# Reading side chains at a minibinder interface

The target is a LysR-family transcriptional regulator from Pseudomonadota: MNWEDLRFLLAIRSSGTISGAARELAVDQATVSRRLQALEAALGVRLVDRLPKEARFTKVGADIVERVLEMQSKAFEIERVLKSSRNDKQREIAVSAPPVLARHLLAPHLQDLSKRLGAPKITILSEPHLASLARMEADLALRLTRGTDDGEIVKKVGRMNFAMYAHTSYPKIDHPAEWEFIGYTRRQPDFEHKRWLYKTIANRRVVCEVTDLSNQYEAACSGIGVAGLPRFIGDGDSRLLRLTTEQTMLELGIWLALHPDRRKDVLVRHTMNAIVEVLHLKSLTD

The starting design is a 66-residue minibinder: MDDDDELEEKAERLERLMAEFFAKHPEEEEAFLRQLKIMFGGDDLDEEEIIEILIAYFEELERIYR

Computed backbone of the complex, before any changes:
Amino acid sequence: MNWEDLRFLLAIRSSGTISGAARELAVDQATVSRRLQALEAALGVRLVDRLPKEARFTKVGADIVERVLEMQSKAFEIERVLKSSRNDKQREIAVSAPPVLARHLLAPHLQDLSKRLGAPKITILSEPHLASLARMEADLALRLTRGTDDGEIVKKVGRMNFAMYAHTSYPKIDHPAEWEFIGYTRRQPDFEHKRWLYKTIANRRVVCEVTDLSNQYEAACSGIGVAGLPRFIGDGDSRLLRLTTEQTMLELGIWLALHPDRRKDVLVRHTMNAIVEVLHLKSLTD
Amino acid sequence: MDDDDELEEKAERLERLMAEFFAKHPEEEEAFLRQLKIMFGGDDLDEEEIIEILIAYFEELERIYR
Repeated sequence: MNWEDLRFLLAIRSSGTISGAARELAVDQATVSRRLQALEAALGVRLVDRLPKEARFTKVGADIVERVLEMQSKAFEIERVLKSSRNDKQREIAVSAPPVLARHLLAPHLQDLSKRLGAPKITILSEPHLASLARMEADLALRLTRGTDDGEIVKKVGRMNFAMYAHTSYPKIDHPAEWEFIGYTRRQPDFEHKRWLYKTIANRRVVCEVTDLSNQYEAACSGIGVAGLPRFIGDGDSRLLRLTTEQTMLELGIWLALHPDRRKDVLVRHTMNAIVEVLHLKSLTD
Repeated sequence: MDDDDELEEKAERLERLMAEFFAKHPEEEEAFLRQLKIMFGGDDLDEEEIIEILIAYFEELERIYR
């Protein structure tokens, strides 16, 4: 059994189907099936039961996959040790952040961050899904939720308040019952901002649906309708007027997360502090 | 063993580093004090580990500010 065969097992585990594993590995389904069958033949045991709509591990297969996951975790531990040892010479830092913070907090202040950090290579990962710190996809994560992973060190570093905004020339601005709103799509999860927004909208019209909060901000600046925006963004734009509503203002915590194995990494610590200083400058700390 | 002596030597080194850095950059002291809880709250670090991290932290700041 070799490491390449283990990749196929992990892909089947993560996707639950032969076709999903094929997509993940960028090979056709026949290749996945042949590699699985060859591995099973070489080991003398069945690892996966192929069912019409799923690939289910046998008891032996599940036990082996658990060991393979432990091996992968140890490989990532080695990589974390190596990265911390190399930061003296190849100083690199990757920060994961929700798109709204990446665009409106981190990116505009990258020169200040660079100066505070001694000009390392800075990577900002701006994706809707959280990057895995355990898999070394980022060194730090900036988040709008505390998260549920008990294996991370998580620190609350700020607060972000939301209000309703429209362009100063929005025609219906003085007629709250007729306000038209910029909403989310139905397929998006009911995360806290979406719930708050739609509770505020109530029975009023949603004039467009925009999946990204930064794009909702630009849509509001066009004058098409009302958006629920972070105050540090909306109050900072002279094209927008903050509106009064009956709904309670939304407040989200801002959180930084790091892997415990990186807690002594000086560049990681400096990056945390530099981000907190940017938050302080934007009046987002306590 | 002289574990207490080693810890005391590290603590004295840290105090010297901090005093020298903040003498040169007094504006940085308020920012540092503001951030102390964030730096070490909930990290499960003992006193020696905190001192070692802070020594490395201020040594890097001195490098950056050169």

The site combines a helical stretch of the target, including R269, H270, N273, V276 and E277, with strand residues I153, K155 and V157. Nearby, the target's R116, R263 and K264 add positive charge. The binder meets this surface with its second and third helices and the loop between them.

Every structure and effect here is predicted, and none comes from measurement. Each variant is made from the best design so far, called the template, and compared with it.

## R to A at position 34, G to I at position 42

Is this pair a gain, a loss or a wash? A large predicted loss, so the template stays. In the second helix, binder R34 forms a salt bridge with target E277 and rests against H280, while G42 in the binder's loop has no lasting contact. The variant cannot be placed reliably on the target. Losing the bridge could be responsible, as could restricting a flexible loop, but the two are not separated.

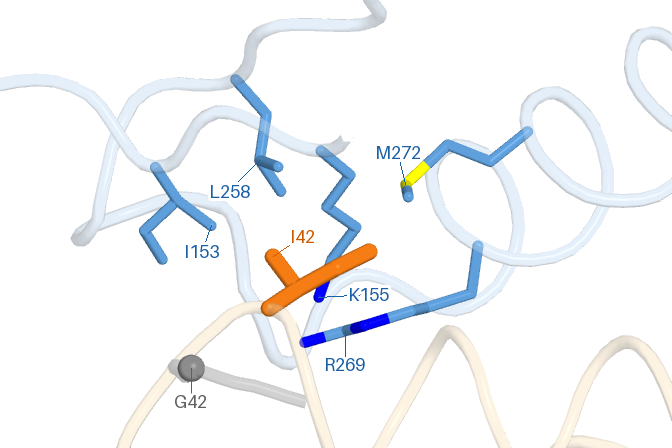
G to I at position 42 is overlaid on the template's pose, with the old residue gray, the new one orange, and target residues including I153, K155 and R269 blue. Here and below, any dashes link polar atoms that lie close in one sampled model; the text counts only contacts that most of the models share.

## Q to I at position 35

Does binding survive this mutation intact? No, it is predicted to weaken sharply, and we keep the template. Binder Q35, in the second helix, hydrogen-bonds to target N273 and E277. With isoleucine, no dependable binding mode emerges. A branched, nonpolar side chain may sit poorly against these polar neighbors.

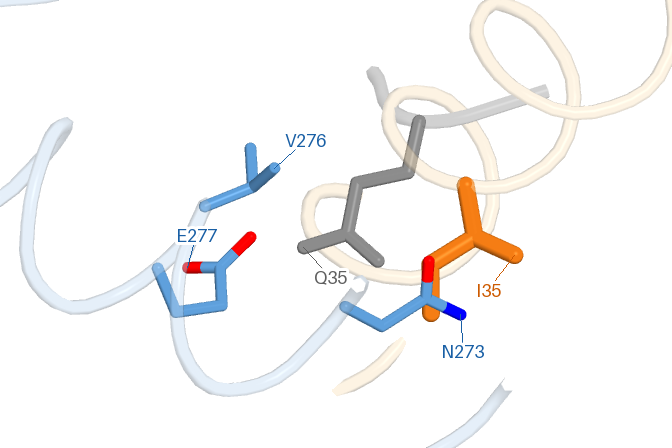
Q to I at position 35 is laid onto the template's pose beside target N273, V276 and E277.

## F to Y at position 40, A to P at position 56

Should these mutations be avoided? Not necessarily: together they are predicted to be neutral, though neither is kept. Binder F40 only grazes target K155, and binder A56 only grazes V266. The new tyrosine packs against target R269 and the proline against V266, despite proline's tendency to disturb helices. Binder R34 and M39 gain packing, but I38 and M39 lose backbone hydrogen bonds and D43 loses its salt bridge to target K155. The gains and losses plausibly cancel.

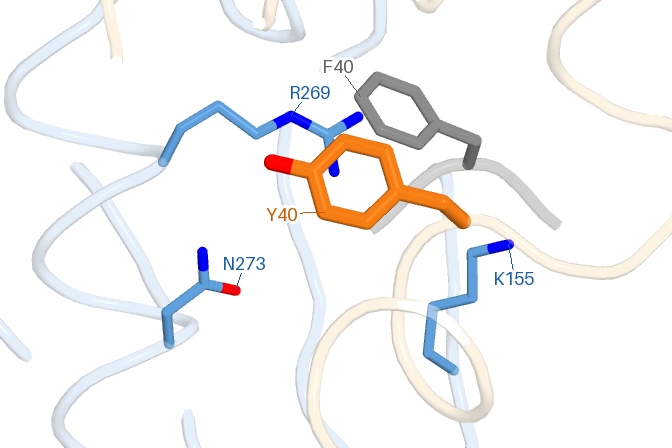
F to Y at position 40 appears with target K155, R269 and N273.

## D to E at position 43

What does a longer acid bring: gain, loss or no change? A predicted gain, and this variant becomes the template. In the binder's loop, D43 forms salt bridges with target K155 and R269. Glutamate keeps both and adds packing against target I153 and K155, while binder F40 settles against R269. The extra methylene seems to let the side chain lie along the strand without giving up its charged partners.

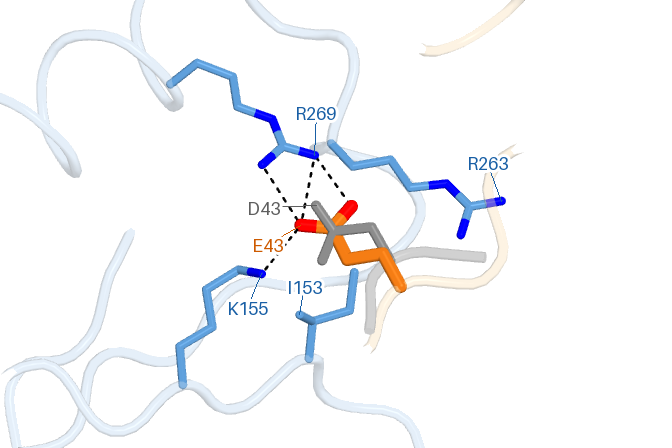
D to E at position 43 is shown among target I153, K155, R263 and R269.

## A to K at position 31, Q to L at position 35

Does binding come through this pair unharmed? No, it falls steeply in the prediction, and both mutations are dropped. Binder A31 and Q35 both touch target E277, and Q35 hydrogen-bonds to it and to the backbone of N273. Lysine might look like a natural partner for E277, yet the variant has no convincing bound arrangement. Leucine may repeat isoleucine's difficulty at position 35, although lysine could contribute.

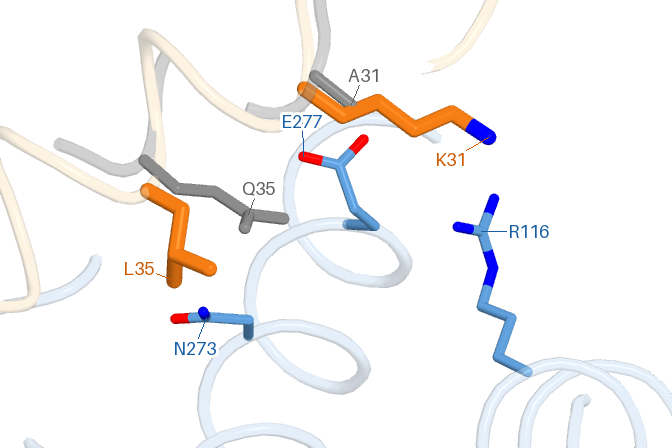
A to K at position 31 and Q to L at position 35 are overlaid on the template's pose near target R116, N273 and E277.

## E to K at position 28

Is this charge reversal one to avoid? Yes, predicted binding drops a long way, so E28 stays. This residue of the binder's second helix only brushes target R116, yet with lysine the whole placement becomes uncertain. Repulsion is a reasonable inference, since charges act on each other without close packing.

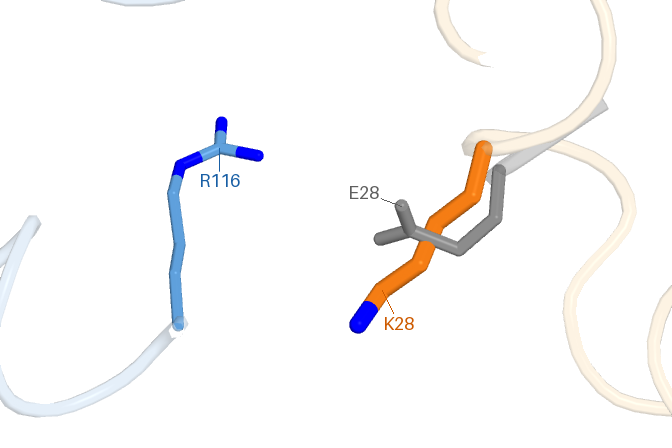
E to K at position 28 is superimposed on the template's pose next to target R116.

## F to W at position 40, D to Q at position 44

Gain, loss or wash for these two? A heavy computed loss, leaving the template unchanged. Binder F40 lies against target R269, and the loop's D44 skims target R263. The variant gives no trustworthy contacts to compare. Tryptophan may be too bulky, or removing an acid may reduce attraction to this basic surface.

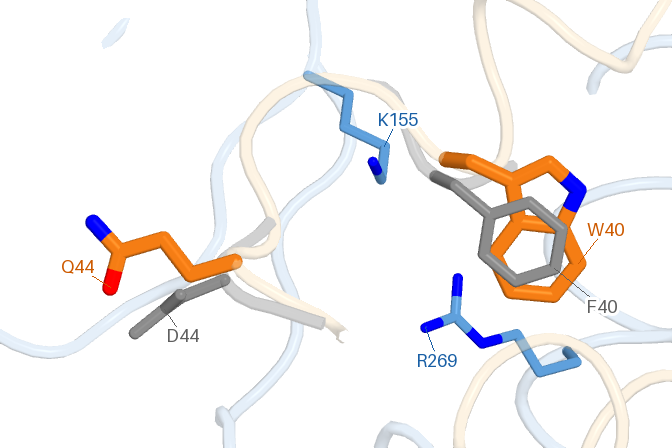
F to W at position 40 and D to Q at position 44 are laid onto the template's pose with target K155 and R269.

## I to V at position 51

Does binding withstand this trim? Yes, it is predicted to stay about the same, and the template keeps isoleucine. Neither side chain makes steady contact with the target from this spot in the third helix, which probably explains the tolerance. Binder Q35 loses its packing against target E277 at little apparent cost.

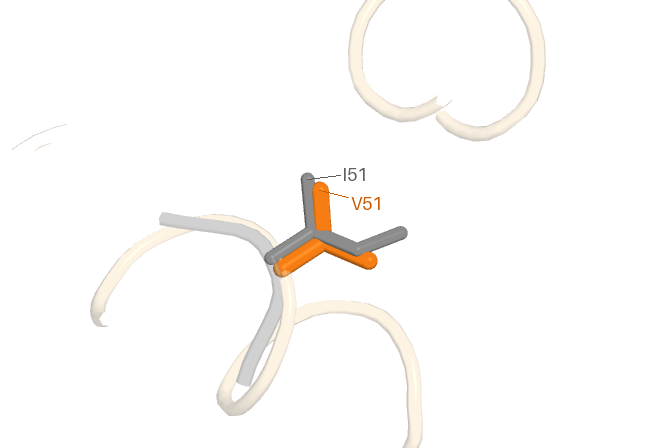
I to V at position 51 is shown with no target residue close enough to draw.

## Q to G at position 35

Should we steer clear of glycine here? No, it boosts predicted binding and enters the template. Binder Q35's hydrogen bonds disappear, and glycine only lightly touches target N273 and V276. Elsewhere, binder E28 gains a salt bridge with target R116, while binder Y57 loses packing against N273.

Lost hydrogen bonds alone therefore cannot explain the isoleucine and leucine variants. Perhaps space is tight: glutamine offsets its bulk with polar bonds, nonpolar side chains cannot, and glycine lets the helix settle.

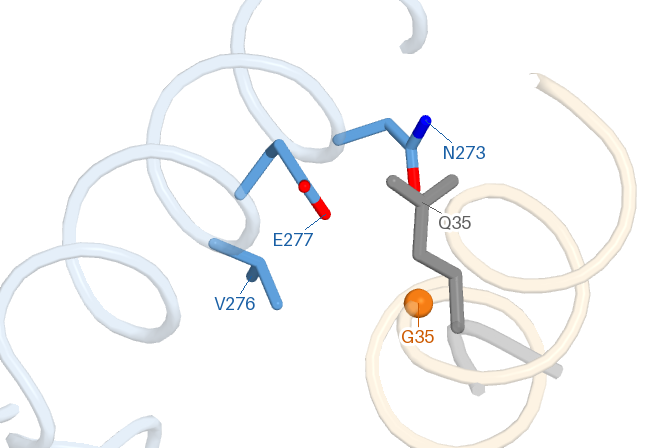
Q to G at position 35 appears beside target N273, V276 and E277.

## E to L at position 43, L to Y at position 61

Does this pair help, hurt or do neither? It hurts predicted binding badly and is discarded. Binder E43 pairs with target K155 and R269, and L61 in the binder's third helix leans on target H270. The variant finds no reliable fit. Leucine cannot make those salt bridges, which is a likely cause, but crowding by tyrosine remains possible.

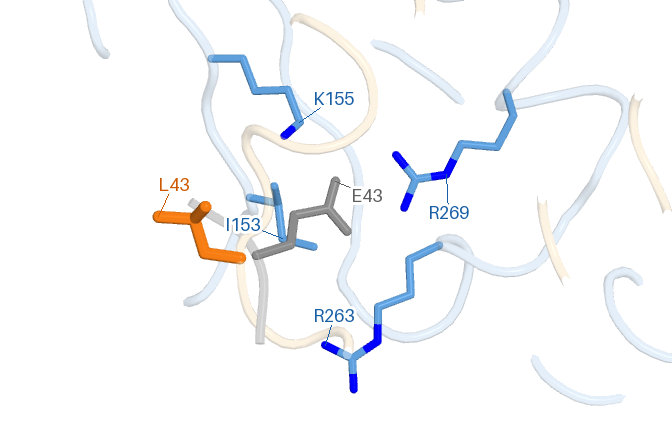
E to L at position 43 is overlaid on the template's pose among target I153, K155, R263 and R269.

## I to Y at position 38

Does binding hold up with an aromatic ring here? No, it is expected to weaken greatly, so isoleucine remains. From the second helix, binder I38 nestles against target K155, V157 and V276, and its backbone hydrogen-bonds to K155. With tyrosine, the complex is poorly defined. This particular template may have trouble accommodating the ring, but the contacts do not establish why.

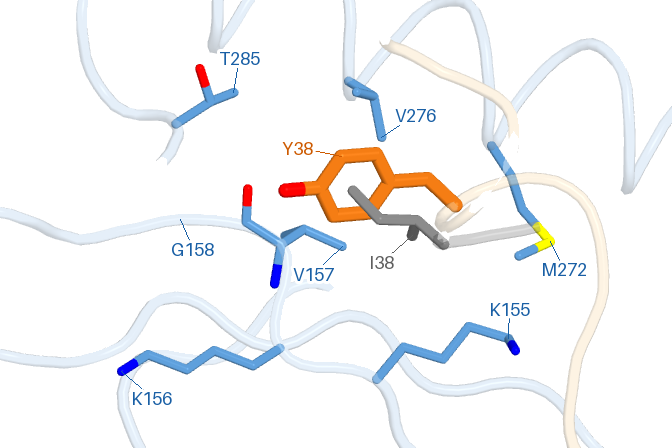
I to Y at position 38 is laid onto the template's pose near target K155, V157 and V276.

## I to L at position 53

Is a swap between isomers worth avoiding? Here, yes: predicted binding drops, and the template stands. Both side chains pack against target K264 from the third helix. However, binder I38 loses packing with target K155, and binder F40 with R269. The different branching may shift how the binder sits.

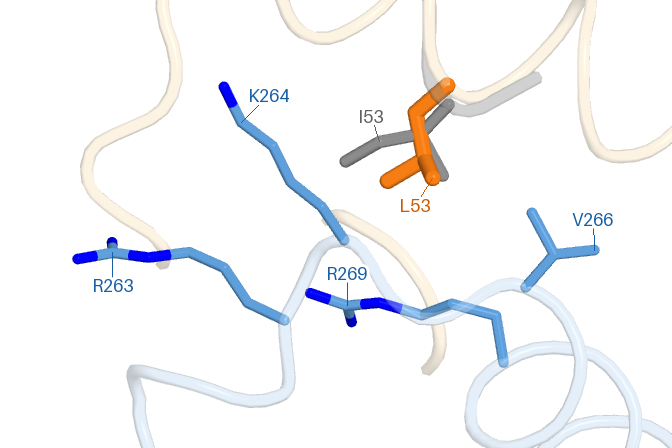
I to L at position 53 is shown with target R263, K264, V266 and R269.

## I to K at position 53

And lysine at the same position: gain, loss or wash? A large predicted loss, so I53 stays again. Where isoleucine rests against target K264, lysine would bring another positive charge to a basic patch. Repulsion may be why no credible docking emerges.

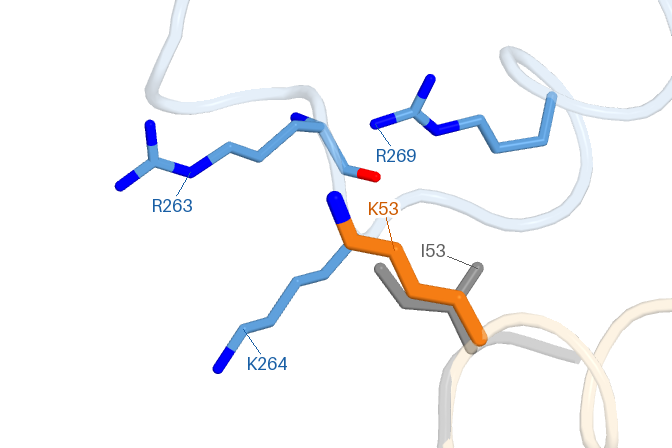
I to K at position 53 is superimposed on the template's pose by target R263, K264 and R269.

## E to A at position 60

Does binding survive alanine here? No, modelled binding is far weaker, and the mutation is set aside. In the third helix, binder E60 forms a salt bridge with target R91 and packs against V266 and H270. The variant's position on the target is unresolved. Alanine removes both charge and reach, and either could matter.

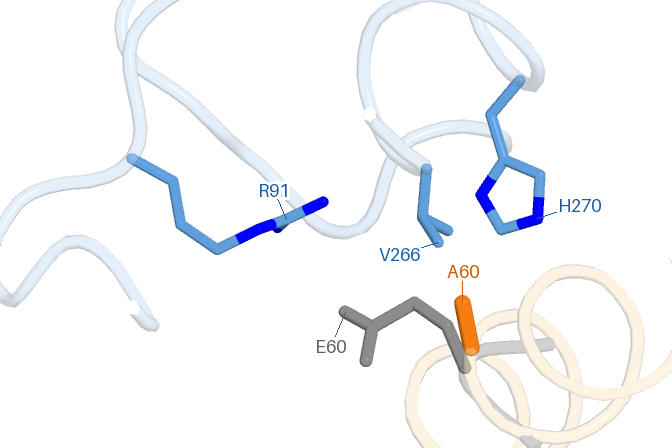
E to A at position 60 is overlaid on the template's pose with target R91, V266 and H270.

## G to S at position 41, E to D at position 60

Should this combination be avoided? No, it improves predicted binding, and both mutations are carried forward. In the loop, binder S41 keeps glycine's backbone hydrogen bond to target K155. Binder D60 gives up the bridge to target R91, still packs against V266 and H270, and adds a hydrogen bond to H270. Binder E43 also gains packing with target R263, while R34 loses a hydrogen bond to target H280 and M39 loses packing with R269.

Neither mutation can take the credit alone. Still, the R91 bridge appears dispensable, so alanine may have suffered mainly from poor contact around H270.

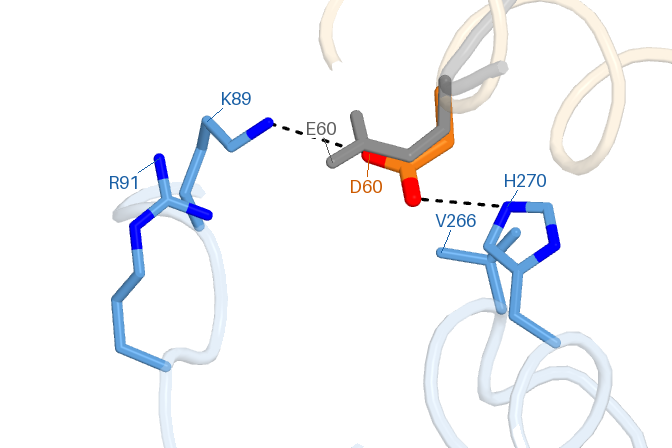
E to D at position 60 appears with target K89, R91, V266 and H270.

## I to Y at position 38, alongside S41 and D60

On this template, is tyrosine a gain, a loss or a wash? A predicted wash, and it is not adopted. Binder Y38 retains the backbone hydrogen bond to target K155 and the packing with V157 and V276. It trades packing against K155 for K156 and hydrogen-bonds to the backbone of target D286, while binder R34 regains its bond to H280. The same mutation was very costly before positions 41 and 60 changed, which suggests that its effect depends on the surrounding design.

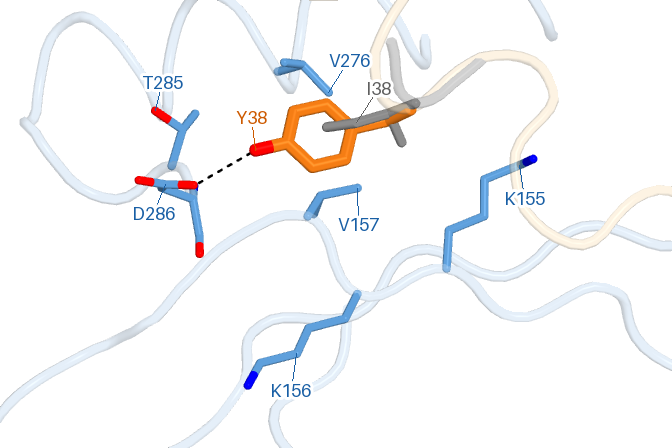
I to Y at position 38 is shown with target K155, K156, V157, V276 and D286.

## What does this target want?

The best design overall is: MDDDDELEEKAERLERLMAEFFAKHPEEEEAFLRGLKIMFSGEDLDEEEIIEILIAYFEDLERIYR

It carries Q to G at position 35, G to S at position 41, D to E at position 43 and E to D at position 60. It is predicted to bind far better than the start, with a confidently modelled interface.

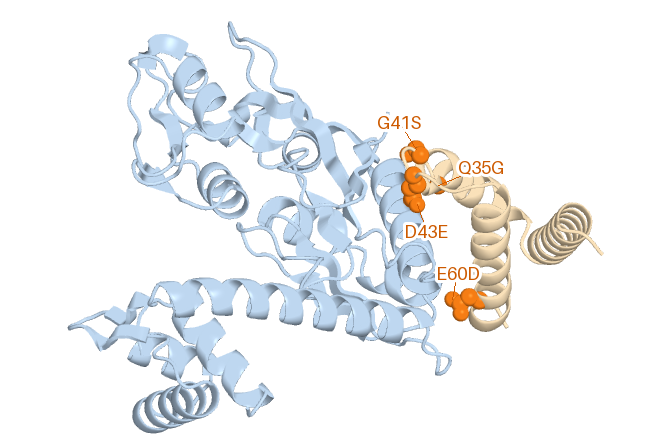
The whole final complex shows the target in pale blue and the binder in pale orange, with side chains that differ from the start as orange spheres.

The predictions favor acids facing the target's basic residues: binder E28 opposite R116, and the longer E43 reaching K155 and R269. At binder position 60, they favor aspartate against target H270, tested only together with S41. At position 35, glycine fares best of the residues tried.

Nonpolar packing completes the interface, with binder I38 against target V157 and V276, F40 against R269, and I53 against K264. The binder also retains R34 paired with target E277, and Y57 and L61 against H270, though none of these three is tested alone.

The predictions argue against lysine at binder positions 28 and 53, leucine at 53, bulky nonpolar residues at 35 and alanine at 60. Tyrosine at 38 is neutral at best, and needs checking afresh whenever the template changes.